Scientist: The target is a Rieske domain-containing protein from Cytophagales: MTRQNFLKTCGATCLGAISLSTLLSSCKSVYYAQMPLLKGNTIEVSRKEFEIVSKKGDVTLRPFVLVEVKGQSFPIYLYRRSDTDYSAVLMKCSHQGNELNAHDGHLTCPAHGSEYDATGKVLEGPAEKSLTAYRVTADPQTIIIHIA

The starting antibody Fv, numbered sequentially along each chain, is: VH: QVQLQQSDAELVKPGASVKISCKASGYTFTTRTIHWVKQKPEQGLEWIGYIDPDNGFLKYNEKFKGKATLTADKSSSTAYMQLNSLTSEDSAVYFCKMGIRGYWGQGTTLTVSS VL: DIVMTQSQKFMSTSLGNRVSVTCKASQNVQIFVAWFQQKPGQSPKTLIYSASSRASGVPDRFTGSGSGTDFTLTINNVQSEDLAEYFCQQRDELPFTFGGGTKLEIK

This is the structural model for those sequences.
């Protein structure tokens, strides 16, 4: 999974003739949820998908995870604002439909330079419309993305 | 026409707090983020953070967490930045900036003098 | 944090000349670079976003180019009103960061 996530992120960002060292310094490892569960019009994501456990057993939280499920053309950017407050946005650029690059609290479209915040609001054009956003409900163990 | 009108220059003592305002006009306030930027002579520009006045979402440059507090008031179309525990290092010109298309306020000069 | 380096702090030129202001990023920022102009005593003004897109009202003589780590603002046919300081800013990742600036003087 980690290698696969690395290749997905790096592949989309690293097209073209650049050196390996530039490629590695530019490619950021993004995490794809390993066990998203599609149930009709909802996707369930365990809160554990956000956990990073150190060798000492210390737990830190990822700021976001990407979610892919069957029948979905683009990943969902699931951003953690707090334990009970999440944003979920479709990673499809609202300008011309390209897949976005995901960063901590910042989404970028490499086609024409549109930028979005974690809630899908446009930070910089040429896009003028917000990203598709989904309602999210959460309890201490489970995050539910409502895709319909 | 789009305008961001900032509050007047401030002269304050170390340890005090100040609240700089940025009143927006000529567009729908909630459709754009408001960014804050610090400029010291010979030090260039530093991005402080932004606030989305529609939903309250905000991000800070980690360097300014605890120093700056960003708020927005929809009813008055005004964004605010409060700076706390002022020192001489906080003396600068502070700009507000609309997120899209780069409209900038005129700047607010803050002087922290003992 | 991504460091944006403008190695030329000062540049001097004559009216009608072509000048290039450069900016280097400490990592690949793709096309997510903006350029700003600040005339003496004024607030900054956005010139270029997304490396090469001119902001509204910016004359055609201002052009931006580059991607990845190396970016250039080119001013063709320099005019007297171009006396200003020019800053790049990366917008690929938070925090957004500015270059140190390049002051353009006109002889």

All structures and binding outcomes here are computed, not measured.

The first variant is heavy-chain D52M+R101S. D52 forms a salt bridge with target K121 near the like-charged D117, and R101 forms one with target E128. Is predicted binding stronger or weaker?

Colleague: Weaker, with no reliable pose. Losing both charge pairs probably outweighs any relief from repulsion.

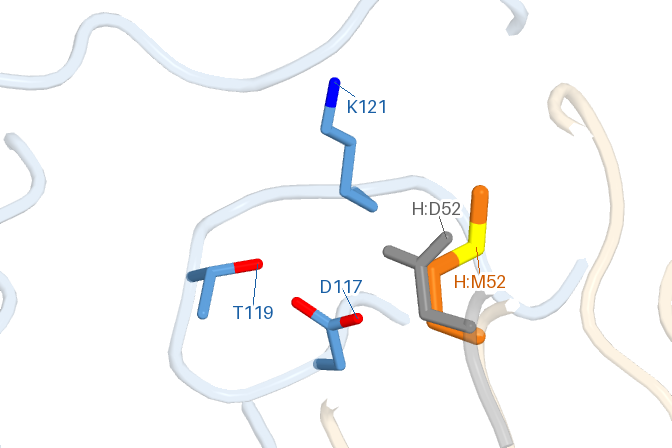
Heavy-chain D52M near target D117, T119 and K121, with the old side chain gray, the new one orange and target residues blue. Dashes in these pictures mark polar contacts in a single prediction; the text follows the consensus of the predictions, so the two can differ.

Scientist: Take heavy-chain D54L with light-chain R91L+D92T. D54 pairs with target K121. R91 pairs with target E115 and makes a backbone hydrogen bond to H106, while D92 grazes target H103, H106 and T108. Does this damage predicted binding?

Colleague: It does, badly. The pose is uncertain, but leucine can replace neither salt bridge.

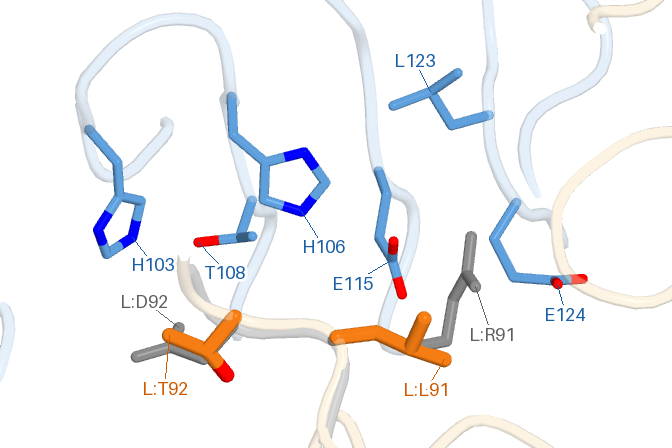
Light-chain R91L+D92T overlaid on the earlier pose, near target H103, H106, T108 and E115.

Scientist: Does heavy-chain D52K with light-chain F96H make a better predicted binder? D52 pairs with target K121, and F96 rests against target H106.

Colleague: No, a far worse one, without a dependable pose. Lysine may repel K121, and histidine offers less nonpolar surface than phenylalanine.

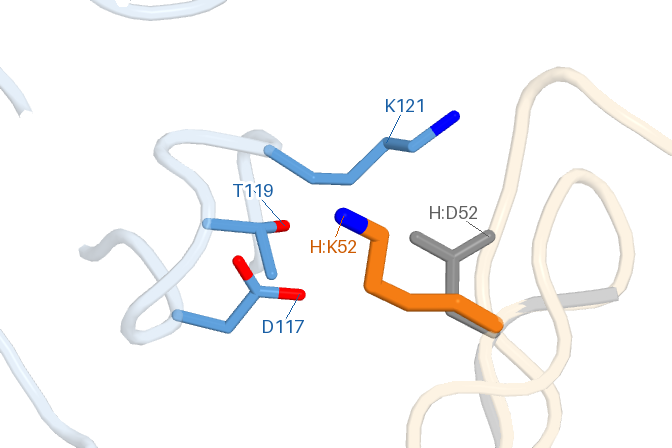
Heavy-chain D52K overlaid on the earlier pose, near target D117, T119 and K121.

Scientist: In light-chain F32Y+S50P+D92N, F32 covers target T108, C109, P110 and G113, S50 hydrogen-bonds to the target backbone at H112 and G113, and D92 makes only glancing contact. Is predicted binding lower or higher?

Colleague: Lower, and the placement is unclear. Proline lacks serine's hydroxyl and tyrosine may crowd the patch, but their effects can't be separated. The starting design remains the template.

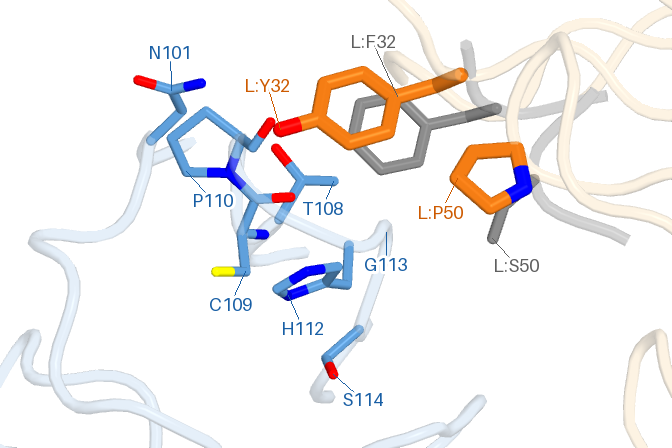
Light-chain F32Y+S50P beside target T108, C109, P110, H112 and G113.

Scientist: Light-chain Y49A changes a framework residue lying against target E124. Stronger or weaker in the prediction?

Colleague: Stronger, so this becomes the template. Alanine hardly reaches E124, and heavy-chain N55 loses its hydrogen bond to target T119. The contacts don't explain the gain, though the ring may have been crowding the acidic side chain.

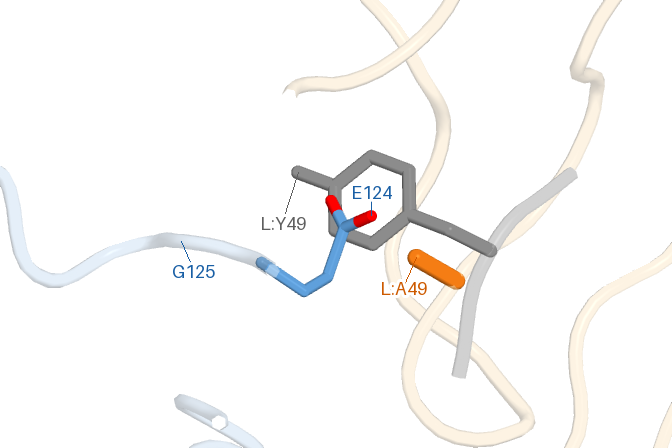
Light-chain Y49A beside target E124 and G125.

Scientist: Light-chain E93 forms a salt bridge with target K28 and leans on H103. Does E93T harm predicted binding?

Colleague: It doesn't; binding is about level, and the template keeps E93. Threonine only brushes target H103 and H106, and light-chain D92 loses a backbone hydrogen bond to H103. The K28 pairing seems dispensable, perhaps because water competes for it.

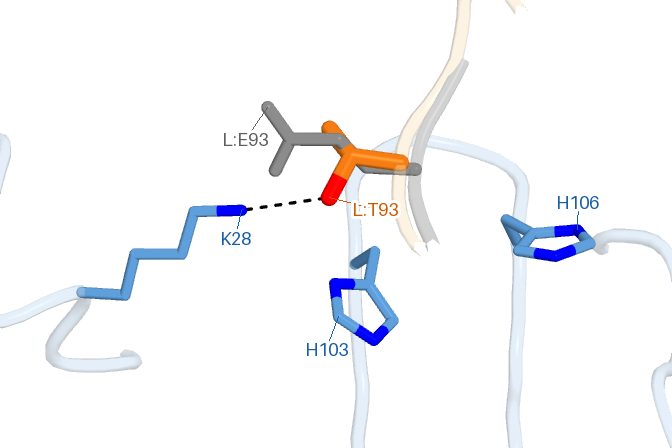
Light-chain E93T near target K28, H103 and H106.

Scientist: Consider light-chain S50L+R91Y+F96Y. S50 hydrogen-bonds to the backbone of target G113, R91 engages target E115 and H106, and F96 also meets H106. Is this expected to bind better?

Colleague: No, much worse, and no pose is trustworthy. Losing the charge opposite E115 is one plausible cause, and added bulk another.

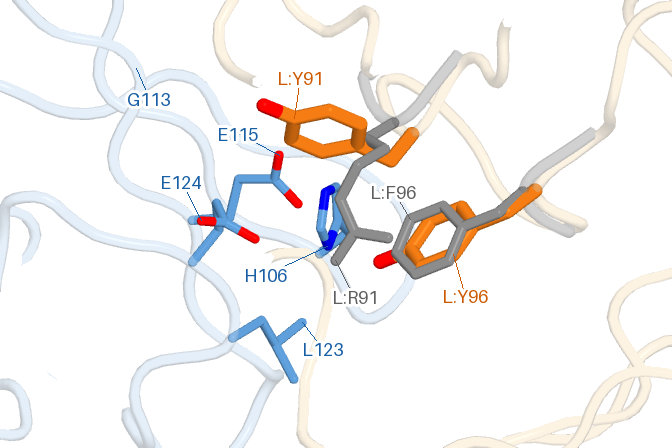
Light-chain R91Y+F96Y overlaid on the earlier pose, near target H106, G113 and E115.

Scientist: Next is light-chain Q30L+F32T+R91N. Q30 hydrogen-bonds to target N101, F32 covers the patch around target P110, and R91 pairs with target E115. Is modelled binding lower or higher?

Colleague: Far lower. The pose is unresolved, but giving up a hydrogen-bonding amide, an aromatic face and a positive charge together probably removes too much support.

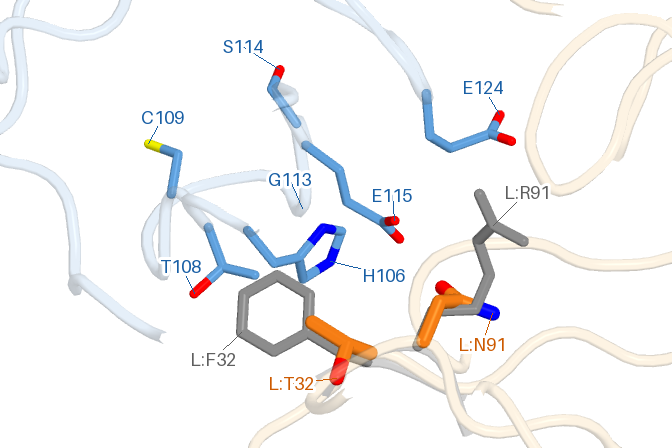
Light-chain F32T+R91N overlaid on the earlier pose, near target H106, T108, C109, G113 and E115.

Scientist: What about heavy-chain D52H with light-chain I31F+L94Q? D52 pairs with target K121, I31 skims target P110, H112 and G113, and L94 sits against target G105 and H106. Stronger or weaker, as computed?

Colleague: Much weaker, with no convincing pose. As with methionine and lysine, the acid facing K121 is gone, though a bulkier phenylalanine or polar glutamine could also contribute.

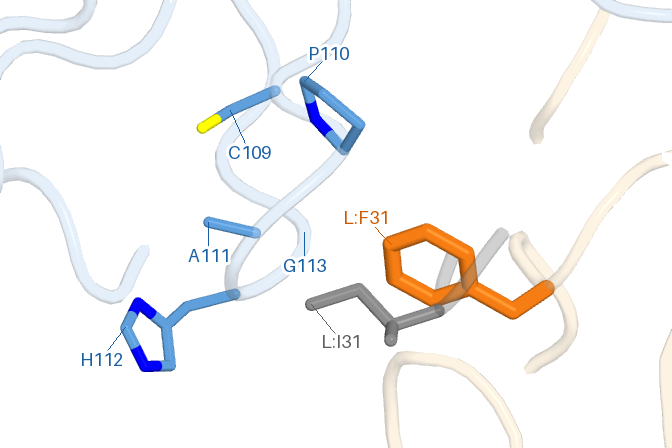
Light-chain I31F beside target P110, H112 and G113.

Scientist: Heavy-chain F57 lies across target Y79, R81, A118 and T119, while heavy-chain R101 has no lasting contact in this template. Does F57K+R101N damage predicted binding?

Colleague: It does, severely, leaving the pose in doubt. Lysine probably can't replace the ring's broad packing and may repel R81.

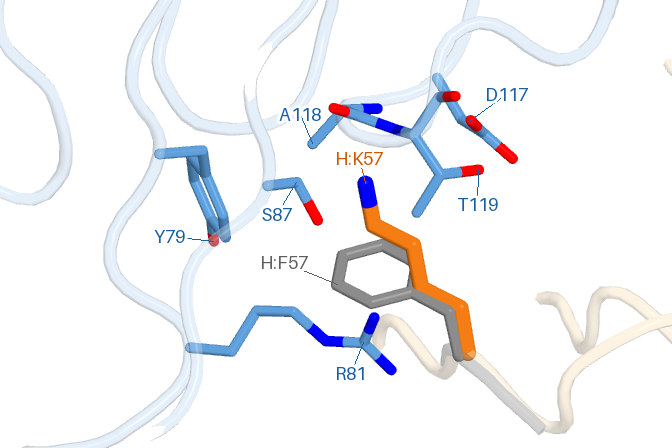
Heavy-chain F57K overlaid on the earlier pose, near target Y79, R81, A118 and T119.

Scientist: Now heavy-chain K59R with light-chain D92Y. K59 hydrogen-bonds to target Y79 and pairs with D104, while D92 hydrogen-bonds to target H103 through backbone and side chain. Is this a better predicted binder?

Colleague: Yes, and it becomes the template. R59 keeps both interactions, adding packing and a hydrogen bond to D104's backbone. Y92 keeps its backbone bond and lies against H103, and light-chain I31 settles against target H112. Arginine's extra donors and tyrosine's ring may both help, but neither is tested alone.

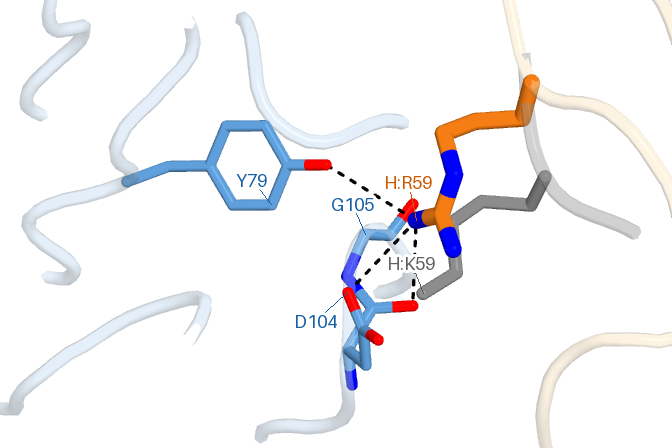
Heavy-chain K59R beside target Y79, D104 and G105.

Scientist: Take heavy-chain Y50W with light-chain F32L+S50L. Y50 contacts target D117 and L123, F32 covers the target P110 patch and E115, and S50 now just grazes target H112 and G113. Is predicted binding lower or higher?

Colleague: Much lower, without a credible pose. Enlarging two side chains while removing a flat ring may spoil the fit.

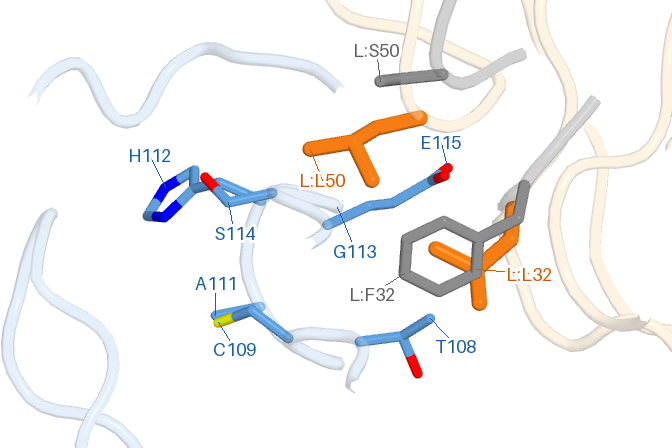
Light-chain F32L+S50L near target T108, C109, H112, G113 and E115.

Scientist: And light-chain S50Y alone, where serine lightly touches target H112 and G113? Stronger or weaker in the model?

Colleague: Weaker, so the template stands. Tyrosine presses against H112, G113 and target P126, but light-chain I31 loses its packing on H112. A small polar residue seems to suit this spot, consistent with the proline and leucine variants.

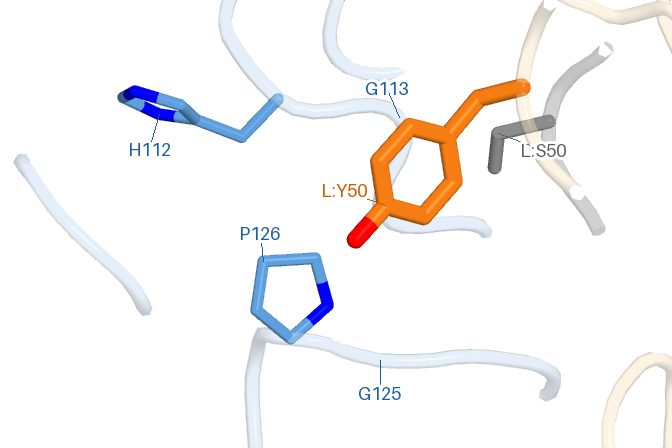
Light-chain S50Y beside target H112, G113 and P126.

Scientist: In heavy-chain R32D+G102S with light-chain S53N, none of the original residues contacts the target consistently. Does this hurt predicted binding?

Colleague: It doesn't; binding improves, and all three are kept. Heavy-chain D32 and S102 still make no stable contact, light-chain N53 brushes target H112, and light-chain S50 regains its hydrogen bond to target G113's backbone. The benefit may be indirect, and no single substitution can be credited.

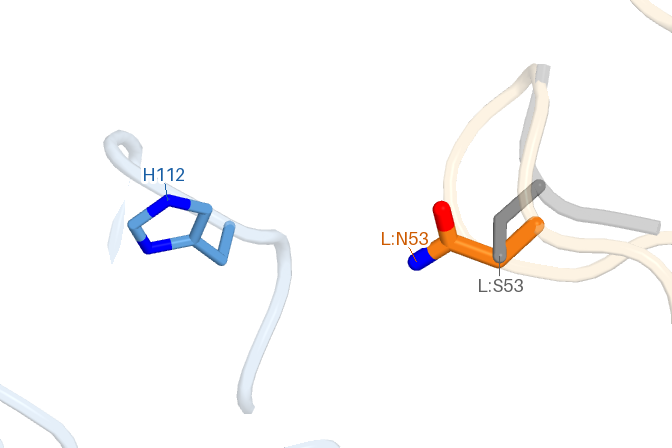
Light-chain S53N near target H112.

Scientist: Which design is best overall?

Colleague: That last variant, combining heavy-chain R32D+K59R+G102S with light-chain Y49A+S53N+D92Y. It has a confidently modelled interface and is predicted to bind far better than the start: VH: QVQLQQSDAELVKPGASVKISCKASGYTFTTDTIHWVKQKPEQGLEWIGYIDPDNGFLRYNEKFKGKATLTADKSSSTAYMQLNSLTSEDSAVYFCKMGIRSYWGQGTTLTVSS VL: DIVMTQSQKFMSTSLGNRVSVTCKASQNVQIFVAWFQQKPGQSPKTLIASASNRASGVPDRFTGSGSGTDFTLTINNVQSEDLAEYFCQQRYELPFTFGGGTKLEIK

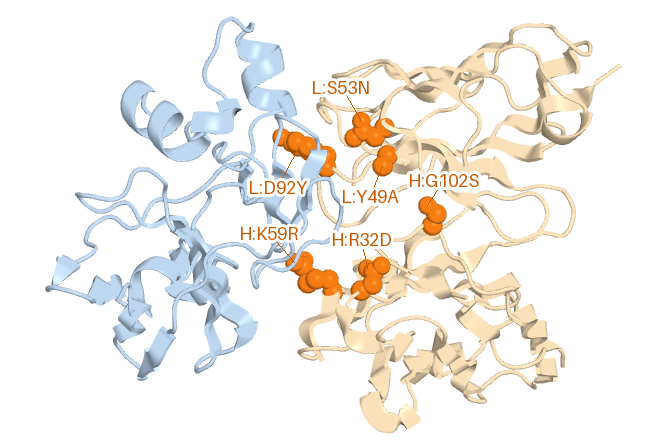
The final complex, with the target pale blue, the binder pale orange and side chains differing from the start as orange spheres.

Scientist: So what does this target want from a binder?

Colleague: The predictions favor matched charges: heavy-chain D52 and D54 facing target K121, heavy-chain R59 facing target D104, and light-chain R91 facing target E115. They also favor aromatic packing, with heavy-chain F57 on target Y79 and T119, heavy-chain Y50 on target L123, light-chain F32 around target P110, and light-chain Y92 on target H103. Nonpolar light-chain L94 and F96 cover target H106. Most of this is inferred from combined substitutions.

Single substitutions favor small side chains at light-chain 49 and 50, and suggest light-chain E93's charge is optional. Avoid bulk beside target H112 and G113, stripping the broad aromatic contacts, or removing the charges opposite target K121 and E115.